# Substitutions in a minibinder against a Treponema pedis toxin

The target is the RelE/StbE family addiction module toxin of Treponema pedis, or possibly one domain of it.

Target sequence: MTVVLTNAAKKNLKALDKTAAKEIIKYLREIERLENPKIKGKSLKGNLSGLWRYRVMNYRILCRILEDKMIIYVIKIGHRKDVYSRIPVQV

Starting binder sequence: SERKRLLLEVVKRMKKVLAGEEDEDDVYILIGKYRDEAREKGDYELVRKLKIAAEAVAIILSRESVRFVRYIAEGGPSFEEMLRELRELKRRHQ

The two are predicted to dock like this:
Amino acid sequence: MTVVLTNAAKKNLKALDKTAAKEIIKYLREIERLENPKIKGKSLKGNLSGLWRYRVMNYRILCRILEDKMIIYVIKIGHRKDVYSRIPVQV
Amino acid sequence: SERKRLLLEVVKRMKKVLAGEEDEDDVYILIGKYRDEAREKGDYELVRKLKIAAEAVAIILSRESVRFVRYIAEGGPSFEEMLRELRELKRRHQ
Repeated sequence: MTVVLTNAAKKNLKALDKTAAKEIIKYLREIERLENPKIKGKSLKGNLSGLWRYRVMNYRILCRILEDKMIIYVIKIGHRKDVYSRIPVQV
Repeated sequence: SERKRLLLEVVKRMKKVLAGEEDEDDVYILIGKYRDEAREKGDYELVRKLKIAAEAVAIILSRESVRFVRYIAEGGPSFEEMLRELRELKRRHQ
């Protein structure tokens, strides 16, 4: 699977502390190497249905997993206290 | 009040998380939903207050403070008083 960041997610990542950003990038590269990216993380429900969530320390990575295209599309990255508000509705 | 009802629902979810019955992110998701709803109504004061509440909840859940959660659920301070206490708690952890 290939991890692709939206422009919004790239901006989120650039706004983070450098140490946190490095850990998140390291984590995403590990996800790319997995045969099944869904062995980690969790499916979200309710108003966030259709999103997949990964955790790195106090940070969260919100994705859409497009299995038919072999793409993991990262749509938002942020601290657990902030990430679940104003989520982009489209990829 | 409506704001007190929102806070009680947040506290209810925090109790379940501390008991191991729910994921802590269910609390952050709930607050995020309330912030989006407040933003849609143009209530930007409430949006700001809910951001502060989410920050304070993150501190509380890190400390596993069951006593604080129980105090709020048992008819403790008003919404405004709770926010003041949570802001003070946040300051002590900076």

All structures and changes in binding described here are predictions, not measurements.

## 1. Y28K + E55W

Binder Tyr28, in helix 2, hydrogen-bonds to target Arg80 and rests against Arg80, Lys81 and Tyr84; binder Glu55, in helix 3, forms a salt bridge with target Lys81. The mutant is predicted to be severely damaging and is discarded. It yields no reliable bound model. Placing lysine among basic residues and removing a complementary acid could each be responsible.

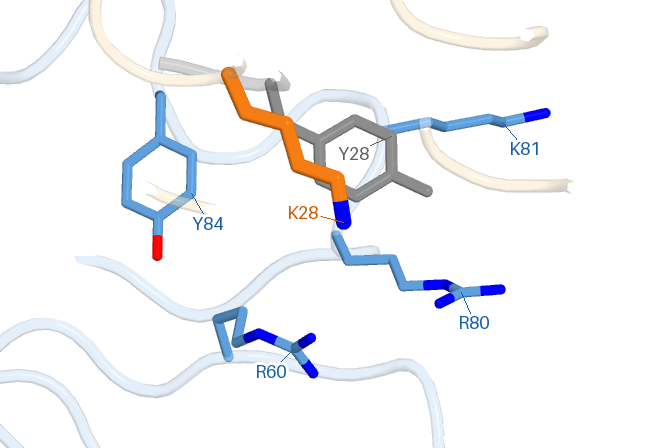
Y28K beside target Arg60, Arg80, Lys81 and Tyr84, with the old side chain gray, the new one orange and target residues blue. These views use one predicted model apiece and draw its polar contacts as dashes; some don't hold up in repeat predictions, and the text doesn't count them.

## 2. R35K

Binder Arg35, in helix 2, forms a salt bridge with target Asp82. The substitution is predicted to be beneficial, and the mutant becomes the parent sequence. Lys35 only grazes target Lys81, Asp82 and Ser85. Binder Asp36 and Arg39 lose hydrogen bonds to target Ser85, and binder Lys51 loses its salt bridge to Asp82. These contacts do not explain the gain.

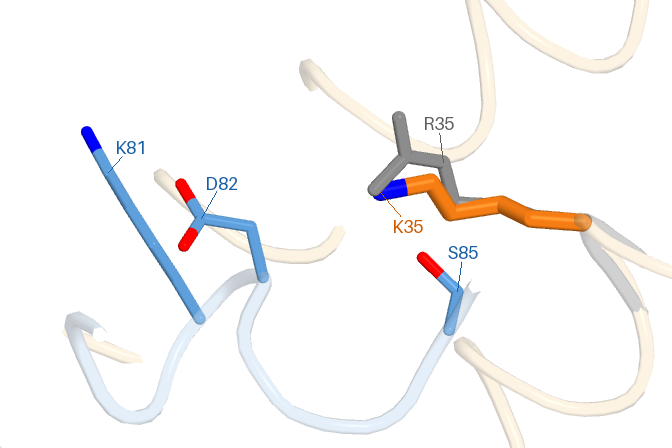
R35K with target Lys81, Asp82 and Ser85.

## 3. D23E + I29W

Binder Asp23, in a loop, pairs with target Lys42, Arg53 and Arg55, while Ile29 of helix 2 lies against target Leu48 and Tyr84. Predicted affinity is far lower, so the parent sequence stays. The complex cannot be modelled with confidence. Glutamate preserves the charge, making tryptophan's bulk the likelier problem, although this pair cannot establish that.

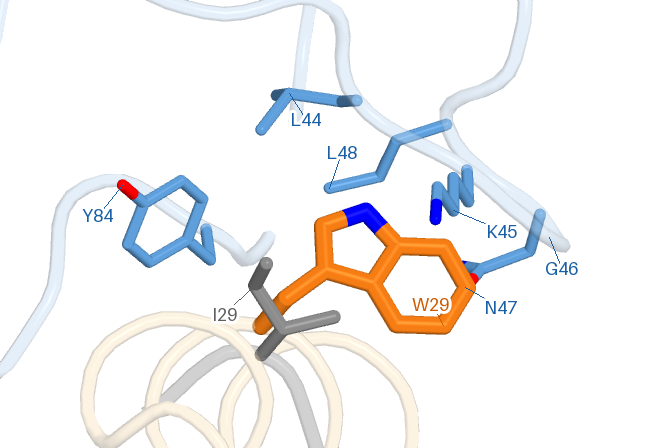
I29W, overlaid on the earlier design's pose, with target Leu44, Lys45, Gly46, Asn47, Leu48 and Tyr84.

## 4. Y28M + D36A

Binder Tyr28 contacts target Arg80, Lys81 and Tyr84; Asp36, also in helix 2, touches target Ser85 and hydrogen-bonds to the Arg86 backbone. The mutant underperforms badly in silico and is dropped. Met28 retains Lys81 and Tyr84 but loses Arg80, and Ala36 makes no lasting contact. Binder Asp23 and Glu24 also lose salt bridges to target Arg53 and Arg60, respectively. The missing ring and the missing hydrogen bond may both contribute.

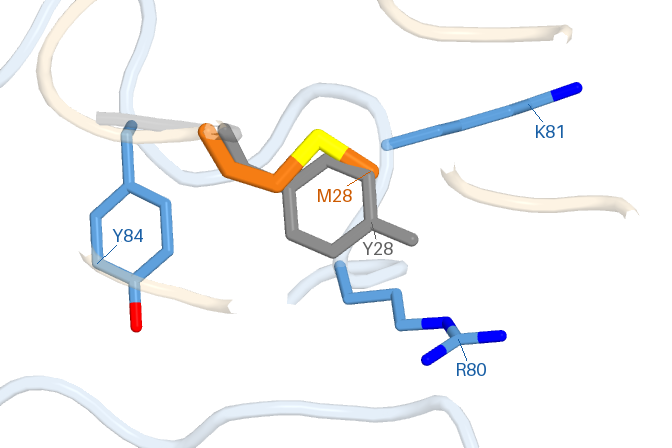
Y28M with target Arg80, Lys81 and Tyr84.

## 5. G32E

Binder Gly32, in helix 2, lightly brushes target Tyr84 and Ser85. A large predicted loss rules the substitution out. Glu32 presses against both residues, but binder Asp36 loses its hold on target Ser85 and Arg86, and binder Asp25 its salt bridge to target Arg55. A long, charged side chain here probably disturbs neighboring interactions worth more than those it adds.

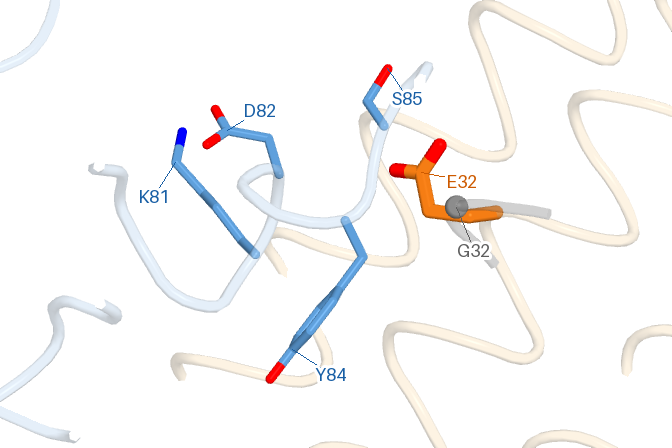
G32E with target Lys81, Asp82, Tyr84 and Ser85.

## 6. D36L

Binder Asp36 engages target Ser85 and the Arg86 backbone. Replacing it alone is predicted to be strongly deleterious, and aspartate is retained. Leu36 has no persistent partner, and a new hydrogen bond from binder Lys35 to target Ser85 fails to compensate. Leucine is similar in size but cannot hydrogen-bond through its side chain, suggesting that the carboxylate is what matters.

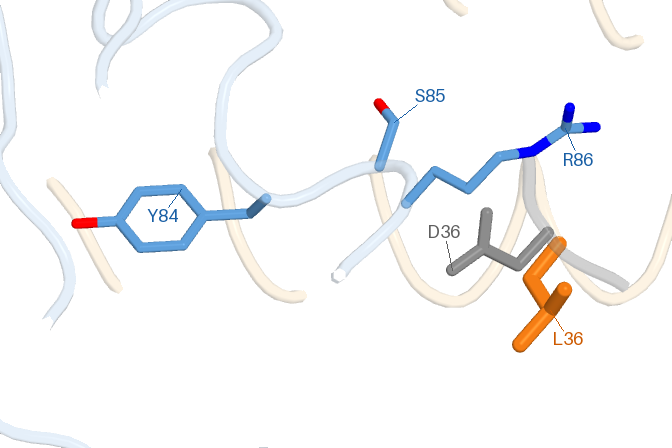
D36L with target Tyr84, Ser85 and Arg86.

## 7. E55D

Binder Glu55 lies along target Lys81 and pairs with its charge. The substitution is predicted to be neutral and is not adopted. Asp55 keeps the salt bridge while giving up the packing, so charge appears more important than length.

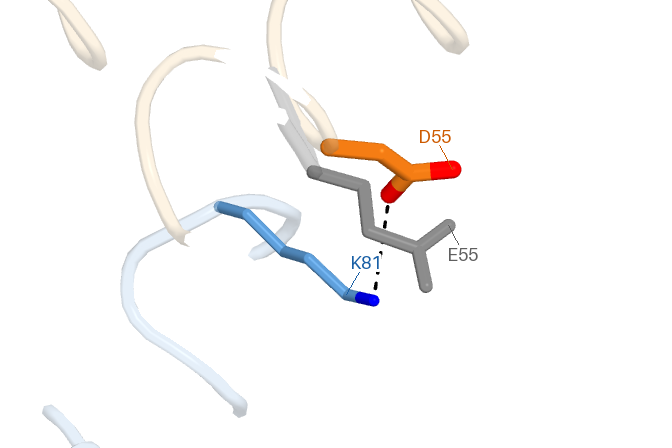
E55D with target Lys81.

## 8. K35M + A58D

Binder Lys35 has only glancing contact with target Lys81, Asp82 and Ser85; Ala58, in helix 3, makes a backbone hydrogen bond with target Arg80. The mutant outperforms the parent sequence in silico and replaces it. Met35 settles against Ser85, Asp58 forms a salt bridge with Arg80, and binder Glu24 gains one with target Arg55. Removing a positive charge and adding a negative one both plausibly suit this basic surface, but their contributions are not separated.

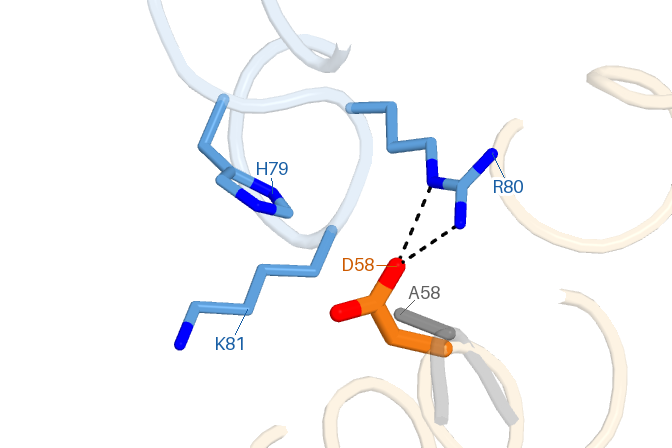
A58D with target His79, Arg80 and Lys81.

## 9. E55D

In the new parent sequence, binder Glu55 still contacts target Lys81 through both packing and charge. Predicted affinity is essentially unchanged, and glutamate stays. Asp55 preserves the salt bridge, binder Asp58 now touches Lys81, and binder Met35 leaves target Ser85. Either acid seems sufficient.

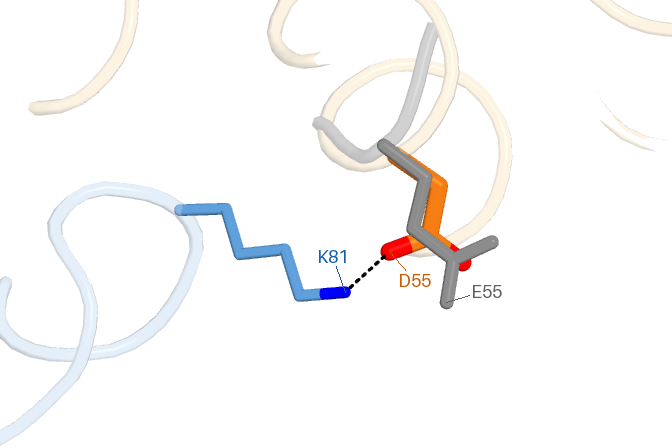
E55D with target Lys81.

## 10. M35H

Binder Met35 rests on target Ser85. Histidine is predicted to be tolerated, with no clear gain, and is not carried forward. His35 reaches both Ser85 and Arg86 of the target, so extra contact here apparently adds little.

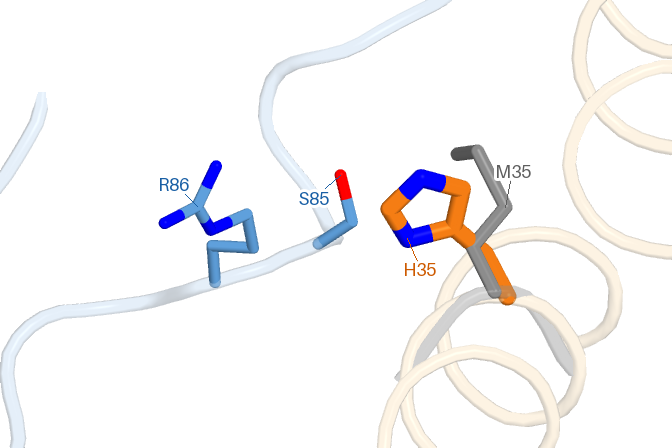
M35H with target Ser85 and Arg86.

## 11. D36Y + A54L

Binder Asp36 holds target Ser85 and the Arg86 backbone, and Ala54 of helix 3 touches target Lys81. The pair is predicted to be highly damaging and is rejected. Tyr36 instead meets target Pro88 and Val89, while Leu54 remains against Lys81. Binder Glu55 loses its packing with Lys81, and binder Glu24 its salt bridge to target Arg55. Given D36L, losing the aspartate could account for the result; the effect of Leu54 is unresolved.

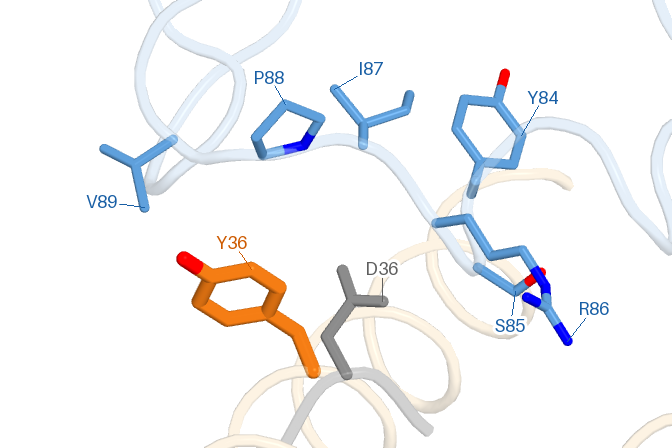
D36Y with target Tyr84, Ser85, Arg86, Ile87, Pro88 and Val89.

## 12. D25Y

Binder Asp25, in helix 2, forms salt bridges with target Arg53 and Arg60 and a hydrogen bond with Tyr84. Predicted affinity falls sharply, leaving the parent sequence in place. No dependable binding geometry emerges. A bulky, uncharged ring probably cannot replace a compact acid that serves three partners.

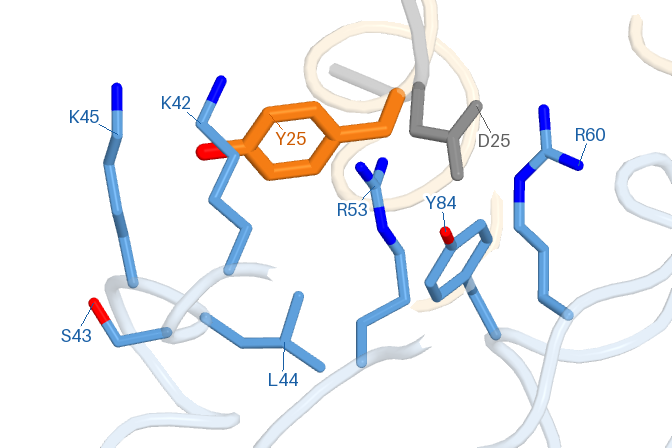
D25Y with target Lys42, Ser43, Leu44, Lys45, Arg53, Arg60 and Tyr84.

## 13. E24D + D36W

Binder Glu24, in helix 2, pairs with target Arg55 and Arg80; binder Asp36 contacts target Ser85 and Arg86. The mutant shows a large predicted loss and is set aside. Asp24 keeps both salt bridges and adds target Arg60, whereas Trp36 finds no stable partner. Binder Arg39 gains a hydrogen bond to the target Ser85 backbone, as it does with D36Y. Loss of Asp36 is again the likelier cause.

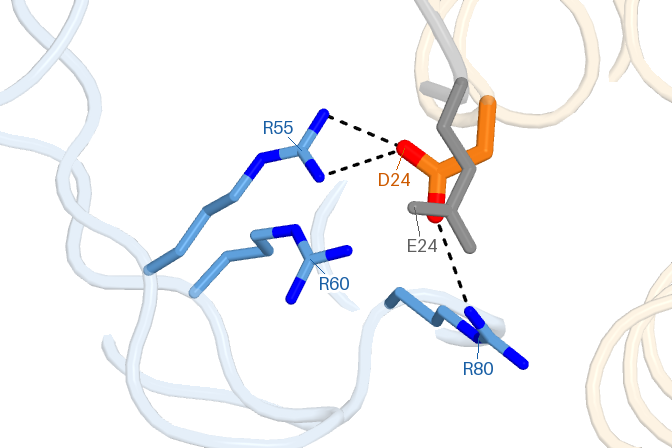
E24D with target Arg55, Arg60 and Arg80.

## 14. G32N + E55D

Binder Gly32 skims target Tyr84 and Ser85, and binder Glu55 pairs with target Lys81. The combination is predicted to be neutral and is not retained. Asn32 hydrogen-bonds to the target backbone at Lys81, Tyr84 and Ser85, and Asp55 keeps its salt bridge. However, binder Met35 and Ala54 lose contact with Ser85 and Lys81, respectively, perhaps offsetting the new bonds. Being shorter and uncharged, asparagine appears easier to accommodate than glutamate.

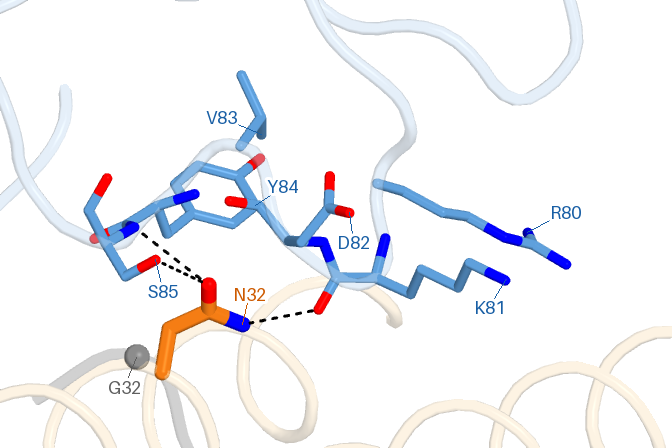
G32N with target Arg80, Lys81, Asp82, Val83, Tyr84 and Ser85.

## 15. D23E + Y28F

Binder Asp23 pairs with target Lys42 and Arg53; binder Tyr28 lies against target Arg80, Lys81 and Tyr84 and hydrogen-bonds to Arg80. The pair is predicted to be advantageous and enters the parent sequence. Glu23 keeps the Arg53 salt bridge, Phe28 keeps all the ring's packing, and binder Asp58 gains a backbone hydrogen bond with Arg80. Neither substitution can be credited alone, but the tyrosine hydroxyl seems dispensable. The result also points to I29W as the problem in mutant 3.

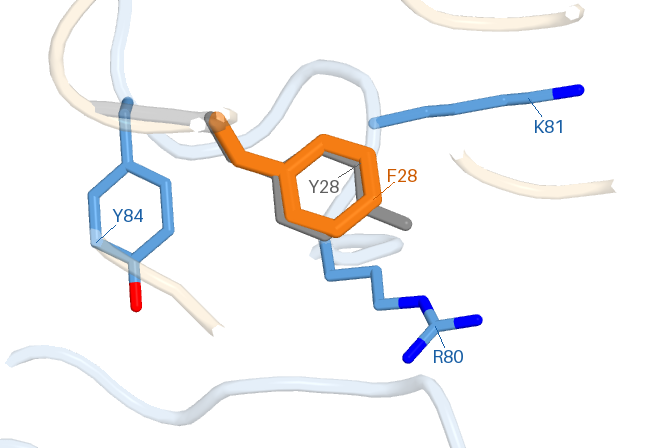
Y28F with target Arg80, Lys81 and Tyr84.

## 16. L61D

Binder Leu61, in a loop, makes marginal contact with target Arg80. Predicted affinity is higher, and the substitution is kept. Asp61 has no consistent target partner; elsewhere, binder Lys33 meets target Asn47 and binder Glu24 loses its salt bridge to target Arg55. The contacts offer no clear explanation, though longer-range attraction to the basic surface may help.

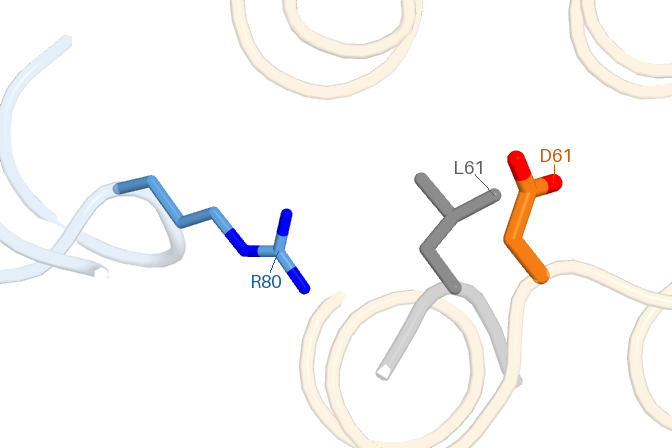
L61D with target Arg80.

## 17. L6K

Binder Leu6, in helix 1, has no sustained contact with the target. The substitution is predicted to be neutral, and leucine remains. Lys6 is equally unengaged, presumably because the position lies outside the interface.

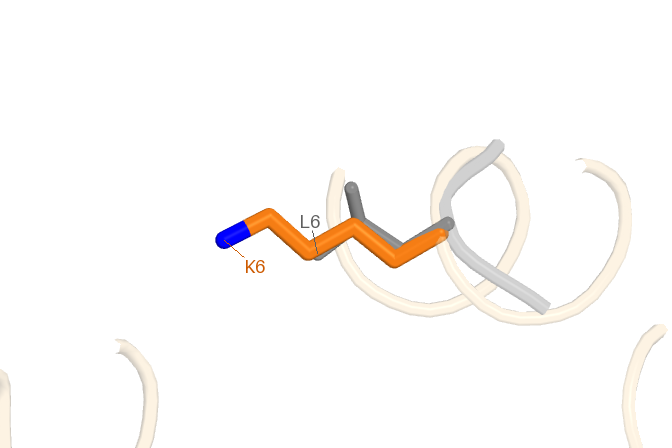
L6K, with no target residue near enough to be drawn.

## Best design and target preferences

Mutant 16 is the best design, carrying D23E + Y28F + R35M + A58D + L61D. Its predicted binding is much better than that of the starting binder, and its interface is modelled with confidence.

Final binder sequence: SERKRLLLEVVKRMKKVLAGEEEEDDVFILIGKYMDEAREKGDYELVRKLKIAAEAVDIIDSRESVRFVRYIAEGGPSFEEMLRELRELKRRHQ

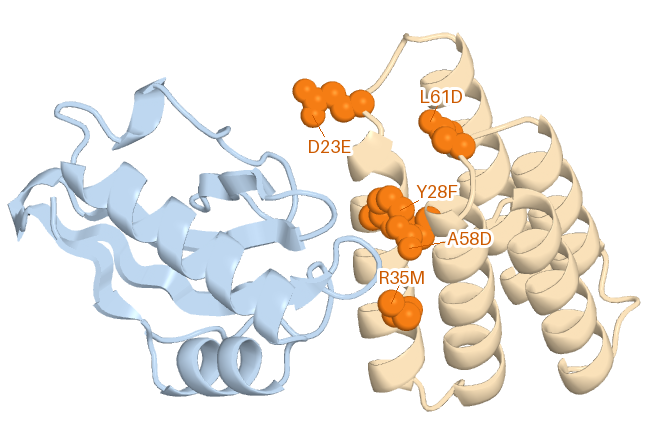
The final complex, with the target pale blue, the binder pale orange and side chains that differ from the start as orange spheres.

The predictions favor an acidic binder face around a small hydrophobic patch. In the final model, binder Glu23 pairs with target Lys42 and Arg53, Glu24 and Asp58 with target Arg80, and Glu55 with target Lys81, where aspartate serves equally well. Single substitutions most strongly support binder Asp25, which joins target Arg53, Arg60 and Tyr84, and binder Asp36, which hydrogen-bonds to the target Arg86 backbone. Aspartate is also preferred to leucine at binder position 61.

For packing, the models favor an aromatic ring at binder position 28, against target Arg80, Lys81 and Tyr84, and isoleucine at 29, against target Leu48 and Tyr84. Binder position 35 accepts methionine or histidine, and position 32 glycine or asparagine. The predictions argue against tyrosine at 25, glutamate at 32 and hydrophobic replacements at 36. Lysine or methionine at 28 and tryptophan at 29 or 55 also look unfavorable, though each appears only in a double mutant.